The surface covered by the binder is a stretch of beta strands and neighboring loops, where phenylalanine, leucine and valine side chains lie among polar groups. It belongs to a PRC-barrel domain-containing protein from unclassified Candidatus Rokubacteria, and the sequence used here may be just one domain of that protein.

Target sequence: MMVVDSGDTVVGNVTGFTFDGSQRVLPAVVLERNGQRVGLLVHPDRFEGSGPSLAYESLDCTGQAWLNGPFVTLILPGTIEGPGQTVYIPDLSATPGLVTAQSLLQMGRCFTFQFDVSPAVPALPLVDLDTVFTPPFRLK

The binder is a nanobody (VHH), which starts as: EVQLVESGGGVVQPGGSLRLSCVASRITVRLLLMAWYRQTPGNQRDWLATIPNNGKTEYADSVKGRFTVSRDNAKNTVYLQMNSLRPEDTALYYCRDELYNYWGQGTLVTVSS

Co-folded model of the target and the binder:
């Protein structure tokens, strides 16, 4: 069983389902891109990431984005933000450290408060999903 | 690793009040950024309010002035005080850990005469 877009482009194989609220069943898929495997949830018209929120040292969610670890999985948690549904993944080549963040980006909203991210690694943009897939999505 | 449990939902008349609780269990870290959402059948979840550990609480315009979020760190609990309830506030209410992207199972609020 797999998820496909409106043009029958394969998004990925269904690895499970999430049962929640009135959108009671959402398929989970593994997206393969540039040698990376990323877990995502698929809505009829959009994607939902399973990773932590993007943290920033700035006050306004600008500049280098950071992700909280640890990242000990074969399938990376993906974080989706921005109008093109950009998938962010942790930079596993970076040495994790402490970052004092001043803002957090969540579902397009920037929240300003100070908190520590540890262990933190840079967030890397992997792909803009809107450039690759066209909704609606369906099971095949 | 993380379990969020909402409670306090029920049936209330228009103009009434309810207080919802969200208890975080099995969390070994502080609740840094918590939020409340609600959802009606067939619709996406609507953001209502966000309470950071050490910053300004923010509210959606649709609930500003009627809903108040508070926290009790000793009990690992976040509250949503809902006043002046209207039939359109009928929904399943969820708390969320915004930093780690964890959701509770929800608690139902029904506003009807």
């Amino acid at each position: 069983m797999m998820v496909v877009d409106s043009g029958d482009t394969v998004v990925g194989n269904v690895t499970g389902f999430t049962f929640d609220g009135s959108q009671r069943v959402l398929p989970a898929v593994v997206l393969e891109r540039n040698g990376q495997r990323v877990g995502l949830l698929v809505h009829p018209d959009r994607f939902e990431g399973s990773g932590p929120s993007l943290a920033y040292e700035s006050l306004d969610c600008t500049g280098q984005a950071w992700l909280n670890g640890p990242f000990v999985t074969l399938i990376l948690p993906g974080t989706i933000e921005g109008p093109g549904q950009t998938v962010y993944i942790p930079d596993l080549s970076a040495t994790p450290g402490l970052v004092t963040a001043q803002s957090l980006l969540q579902m397009g909203r920037c929240f300003t408060f100070q908190f520590d991210v540890s262990p933190a690694v840079p967030a890397l943009p992997l792909v803009d999903l809107d450039t690759v897939f066209t909704p609606p999505f369906r099971l095949k | 690793e993380v379990q969020l449990v909402e409670s306090g939902g029920g049936v209330v008349q228009p103009g009434g009040s309810l207080r919802l609780s969200c208890v975080a269990s099995r969390i070994t870290v502080r609740l840094l950024l918590m939020a409340w959402y609600r959802q009606t059948p067939g619709n996406q979840r609507d953001w209502l309010a966000t309470i950071p550990n050490n910053g300004k609480t923010e509210y959606a315009d649709s609930v500003k002035g009627r809903f108040t979020v508070s926290r009790d760190n000793a009990k690992n609990t976040v509250y949503l005080q809902m006043n002046s309830l209207r039939p359109e506030d009928t929904a399943l209410y969820y708390c969320r850990d915004e930093l780690y992207n964890y959701w509770g199972q929800g608690t139902l609020v029904t506003v009807s005469s």

Residues are numbered sequentially along each chain, without an antibody numbering scheme. Structures and outcomes are computed, not measured, with binding changes reflecting how a structure prediction model rates each interface. Every mutant is made from the best design so far, called the template, and compared with it.

In the starting model, binder Leu33 in CDR1 rests against target Leu104 and Phe113, and Pro52 in CDR2 also meets Phe113. From CDR3, Leu99 contacts target Phe115, while Arg96 and Asn101 hydrogen-bond to target Gln106 and the Gly49 backbone, respectively. Framework contacts include binder Trp47 against target Arg109 and Phe111, and a salt bridge from binder Arg45 to target Glu48.

The first mutant combines L32P in CDR1 with L99I and N101D in CDR3, and computed binding goes down. In the template, Leu32 has no steady target contact, Leu99 lies against target Phe115, and Asn101 bonds to the target's Gly49 backbone. The mutant cannot be placed reliably on the target. Proline restricts the backbone, isoleucine branches close to it, and aspartate lacks asparagine's hydrogen-bond donor, so any of the three could be responsible.

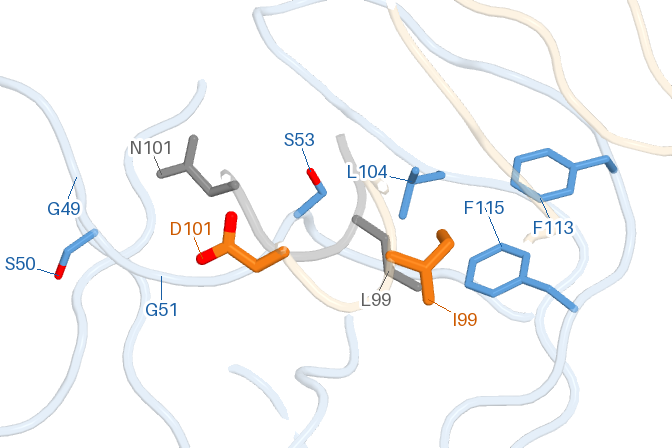
L99I and N101D are shown near target Gly49, Ser50 and Phe115, with old side chains in gray, new ones in orange and target residues in blue. The close-ups each come from a single predicted structure, whose polar contacts are dashed; the description keeps to bonds found in a majority of the models.

Combining L32P and L99I with P52E in CDR2 is disfavored by the calculation. Binder Pro52 had offered a nonpolar ring to target Phe113, and glutamate's charge is probably a poor substitute. With no dependable model of the complex, and two mutations shared with the previous mutant, its own effect stays unknown.

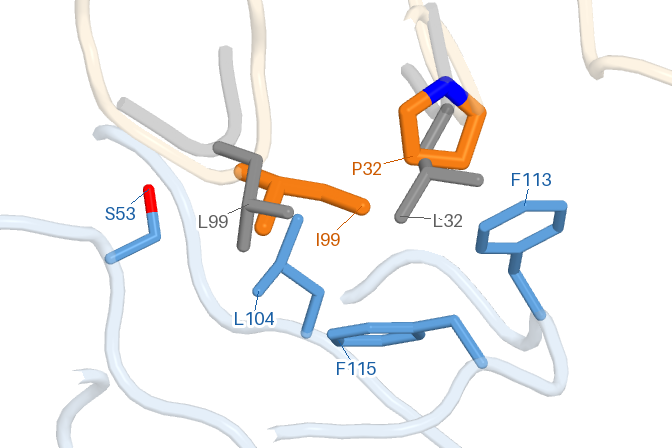
L99I and L32P appear with target Ser53, Leu104, Phe113 and Phe115.

With L99F alone, predicted binding is weaker. The CDR3 leucine sat against target Phe115, whereas the mutant's position is uncertain. Aromatic rings can pair well, but a broad, rigid ring may not fit the space that leucine occupies.

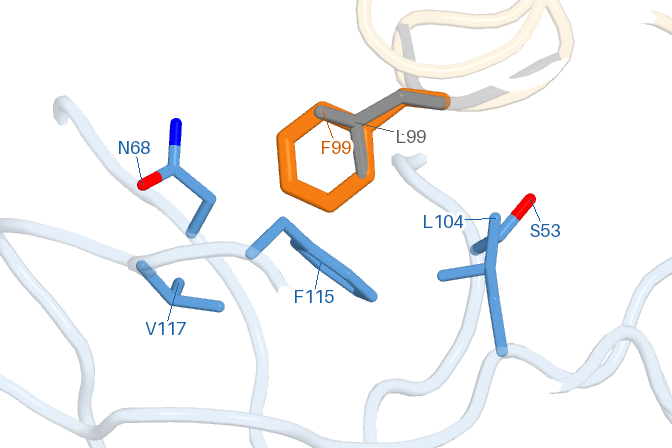
L99F is drawn among target Ser53, Leu104, Phe115 and Val117.

L99E, at the same position, underperforms in silico. It swaps the hydrophobic partner of target Phe115 for a carboxylate, and no trustworthy binding arrangement emerges. A likely cost is that of stripping water from a charged group beside a nonpolar surface.

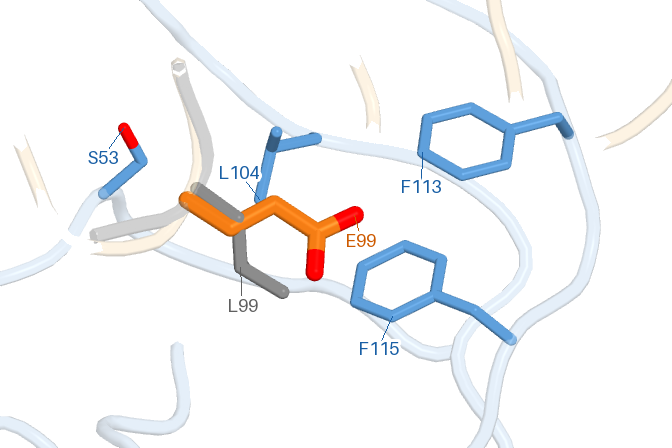
L99E is laid onto the earlier design's pose beside target Leu104, Phe113 and Phe115.

The CDR3 mutation Y100K leaves computed binding about the same. Binder Tyr100 only grazes target Asn68, and lysine similarly brushes target Gly51, Pro52, Asn68 and Gly69. Elsewhere, binder Arg96 settles against target Gln106, while the salt bridge from binder Arg45 to target Glu48 disappears. So loosely engaged a position seems able to tolerate a charge. The starting design remains the template.

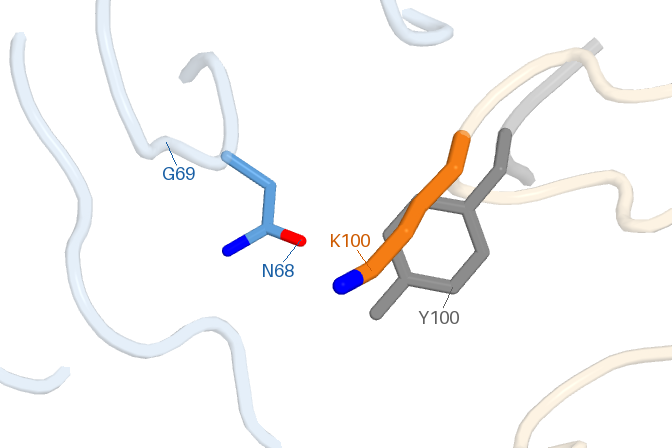
Y100K is shown next to target Asn68 and Gly69.

For L32Y in CDR1, the predicted effect is positive. Leucine made no steady contact, while the longer tyrosine just reaches target Phe113. Binder Arg96 again closes on target Gln106 and binder Arg45 again loses its salt bridge, but both also happened with Y100K to no benefit. The light aromatic contact or an effect on loop shape may help, though the contacts do not fully explain the gain. Tyr32 is carried forward in the new template.

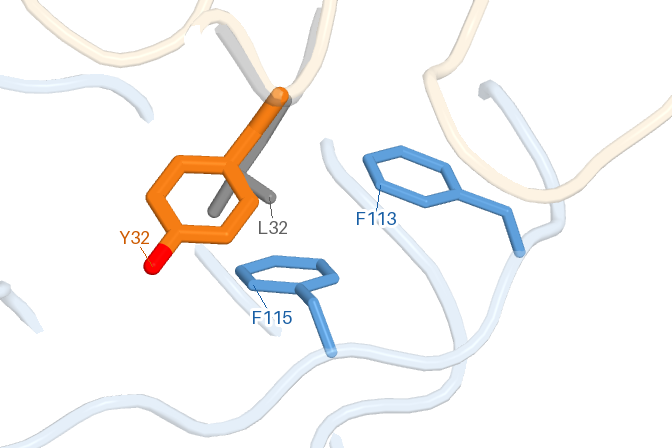
L32Y is shown with target Phe113 and Phe115.

A mutant carrying P52S, L99I and Y100R has weaker predicted binding. In the template, Pro52 contacts target Phe113, Tyr100 skims target Asn68, and Leu99 both touches target Phe115 and shares a backbone-to-backbone hydrogen bond with target Ser53. The mutant has no well-defined placement. Altering nonpolar contacts in CDR2 and CDR3 together may be too disruptive, but the mutations cannot be separated.

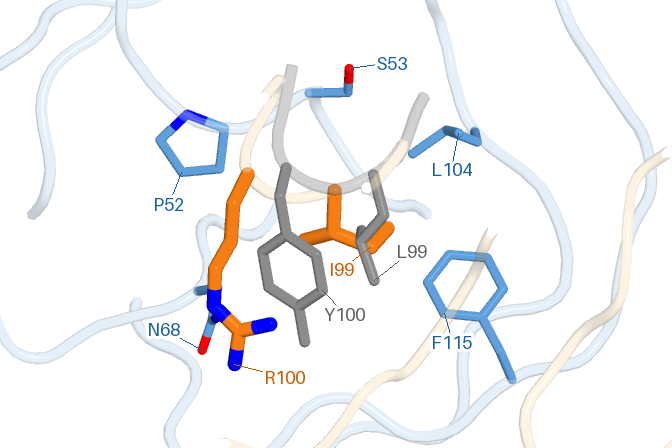
L99I and Y100R are drawn near target Ser53, Asn68, Leu104 and Phe115.

When L99F is made in the Tyr32 template, computed binding goes down sharply. Leucine's contacts with target Phe115 and Ser53 give way to a complex too uncertain to interpret. Phenylalanine has now been disfavored in two backgrounds, suggesting that shape matters here as well as hydrophobicity.

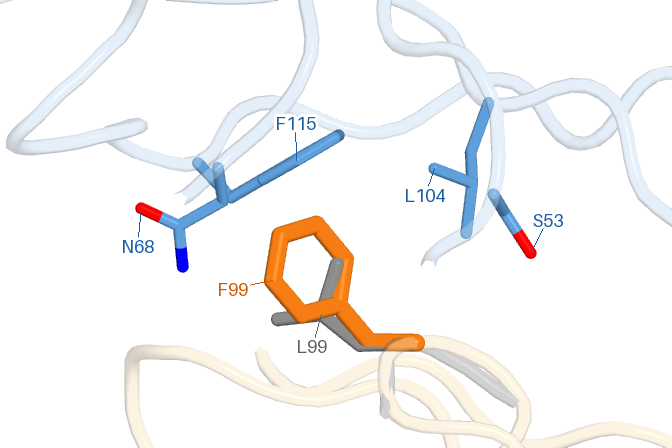
L99F appears beside target Ser53, Asn68, Leu104 and Phe115.

P52I in CDR2 is strongly disfavored by the calculation. Proline lay against target Phe113, and although isoleucine is also nonpolar, the mutant finds no convincing position. Proline's compact ring restrains its own backbone, so it may shape the loop in a way isoleucine cannot.

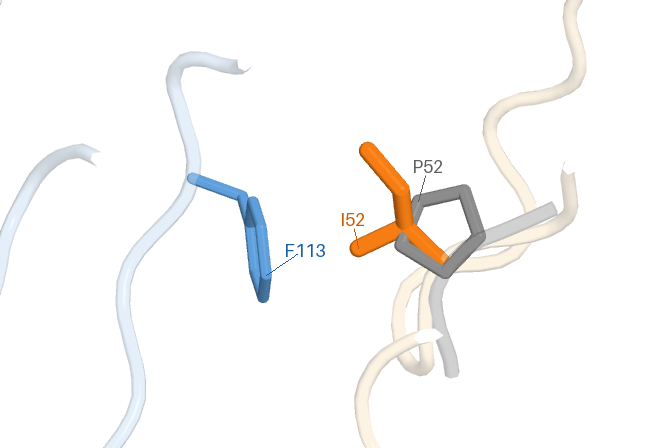
P52I is shown beside target Phe113.

With T50W in CDR2, predicted binding is much stronger. The small threonine reached only target Phe111, whereas tryptophan spreads across Leu104, Gln106, Phe111 and Phe113. Its broad indole ring plausibly covers nonpolar surface that threonine left open.

The binder also shifts. Its Pro52 now meets target Phe115, and its Asn53 lies against target Asp116 and hydrogen-bonds to that residue's backbone. In exchange, binder Trp47 leaves target Arg109, binder Arg96 loosens from target Gln106, and binder Glu98 loses a backbone hydrogen bond to target Ser53. One side chain can thus rearrange contacts well beyond its own. Trp50 joins Tyr32 in the template.

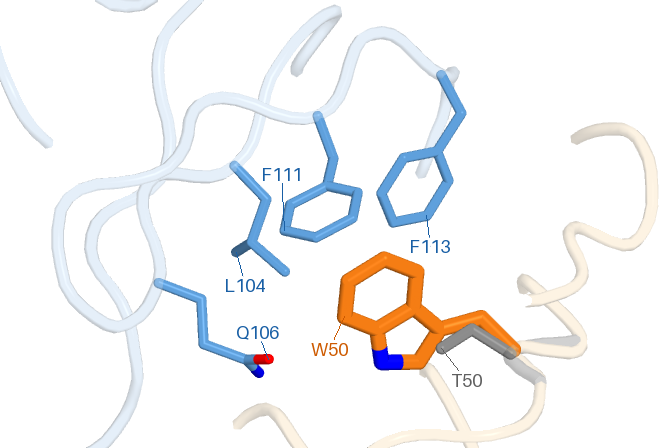
T50W is shown with target Leu104, Gln106, Phe111 and Phe113, with the old binder laid onto the new pose.

The predicted effect of R96N in CDR3 is negative. Arginine makes only glancing contact with target Gln106 in this template, and the shorter asparagine has no steady partner on the target. Reach may matter, although so light a contact is an incomplete explanation, and arginine might also support the binder's own loop.

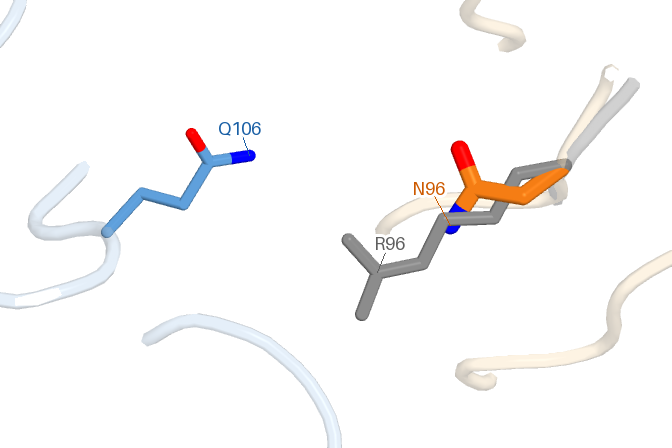
R96N is drawn with target Gln106.

Together, L33I, N54P and N101L, one in each CDR, underperform by a wide margin in silico. Binder Leu33 had rested on target Phe113 and Phe115. Binder Asn54 had hydrogen-bonded to target Asp116 and, through its backbone, to Gln114, while binder Asn101 had bonded to the target's Ser50 backbone and touched Gly51. The mutant's contacts cannot be read reliably. Proline and leucine both lack asparagine's side-chain amide, and proline has no backbone NH, so lost hydrogen bonds are a reasonable guess, with no single mutation implicated.

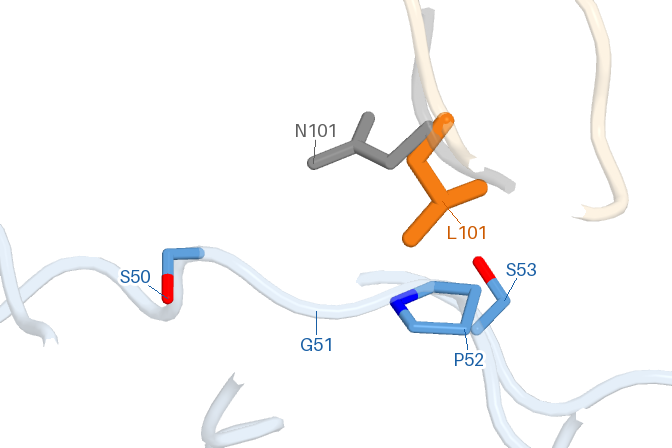
N101L is laid onto the earlier design's pose near target Ser50, Gly51, Pro52 and Ser53.

P52F makes predicted binding much weaker. The CDR2 proline now nestles against both target Phe113 and Phe115, and its replacement leaves the complex unresolved. As with isoleucine, a larger hydrophobic residue does not stand in for proline, perhaps because it crowds the site or frees the backbone.

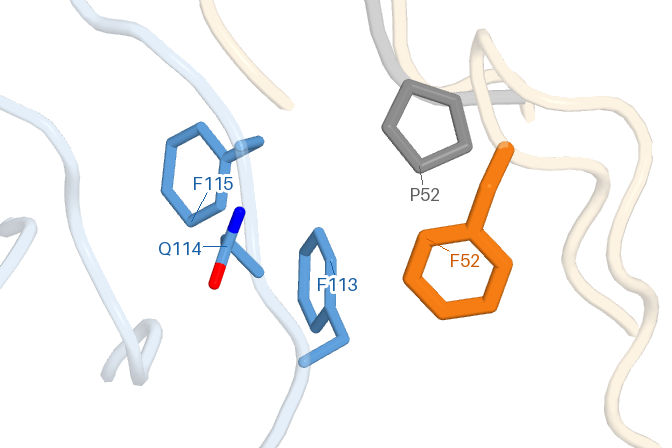
P52F appears with target Phe113, Gln114 and Phe115.

Computed binding goes down steeply with L33F in CDR1. Leucine contacted target Phe113 and Phe115, whereas phenylalanine contacts Leu104, Gln106, Phe111 and Phe113 as the binder moves. Binder Tyr32 gains target Phe115, and binder Gln39 bonds to target Ser22. However, binder Tyr37 loses its hydrogen bond to target Gln106, and binder Trp47 and Trp50 part from target Phe111 and Leu104, respectively. The new ring appears to compete for surface that Trp50 already covers, gaining contacts at its neighbors' expense.

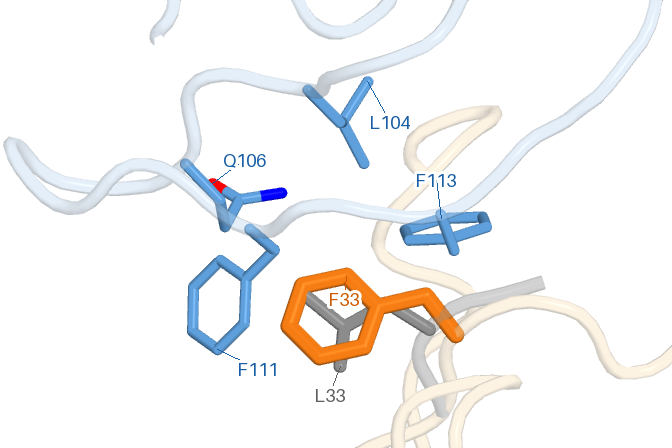
L33F is shown among target Leu104, Gln106, Phe111 and Phe113, with the old binder laid onto the new pose.

The CDR3 mutant with E98Q, L99M and Y100N outperforms the template in silico. Binder Gln98 keeps glutamate's hydrogen bonds to target Ser53 and Gln106 without the charge, though it gives up contact with Leu104. Binder Met99 retains leucine's contacts with target Phe115 and Val117 and adds packing against Ser53, perhaps because its unbranched, nonpolar chain bends to fit. Binder Asn100 trades tyrosine's packing against target Asn68 and Phe71 for a hydrogen bond to Asn68. In CDR2, Asn53 also gains a hydrogen bond to target Asp116. The three mutations share the credit, and all are kept.

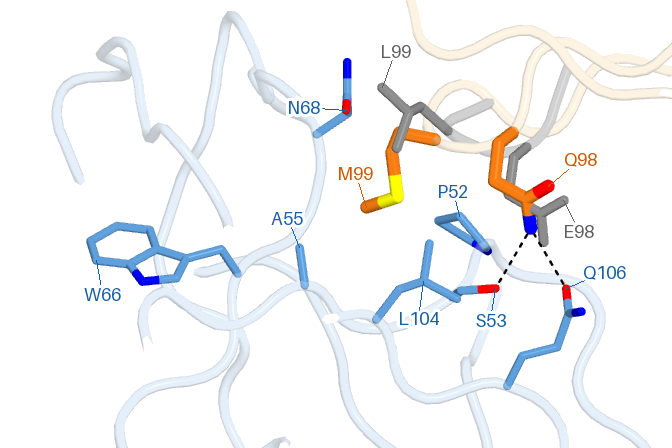
L99M and E98Q are drawn with target Ser53, Asn68, Leu104 and Gln106.

The best design overall therefore carries L32Y, T50W, E98Q, L99M and Y100N. Its predicted binding is much stronger than that of the starting nanobody, and its interface is modelled with confidence.

Final sequence: EVQLVESGGGVVQPGGSLRLSCVASRITVRLYLMAWYRQTPGNQRDWLAWIPNNGKTEYADSVKGRFTVSRDNAKNTVYLQMNSLRPEDTALYYCRDQMNNYWGQGTLVTVSS

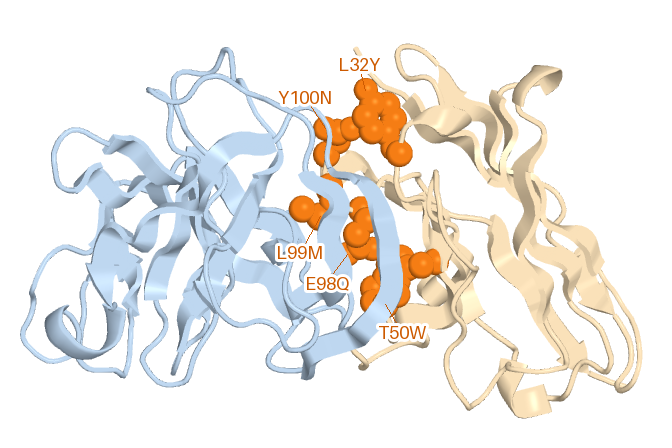
The whole final complex is shown with the target in pale blue, the binder in pale orange and side chains that differ from the start as orange spheres.

Against this target, the predictions favor a closely fitted nonpolar cover for target Leu104, Phe111, Phe113, Phe115 and Val117. On the binder, that means a broad tryptophan at position 50 beside framework Trp47, leucine at 33, compact proline at 52, and a pliable nonpolar chain such as methionine or leucine at 99. Tyrosine is preferred to leucine at 32, on the edge of this patch.

Around that core, the favored design supplies hydrogen-bonding side chains. Binder Asn53 and Asn54 engage target Asp116, while binder Tyr37, the long Arg96 and Gln98 converge on target Gln106. Binder Asn100 meets target Asn68, and binder Gln39 and Asn101 reach the target backbone at Gly21 and Ser50.

The predictions argue against phenylalanine at binder positions 33, 52 and 99, isoleucine at 52, glutamate at 99, and shortening Arg96 to asparagine. Proline at 32 or 54, isoleucine at 33 or 99, and replacements of Asn101 are suspect too, but only as parts of disfavored combinations. Added bulk appears to be favored where it covers open target surface, and disfavored where a rigid ring displaces a side chain that already fits.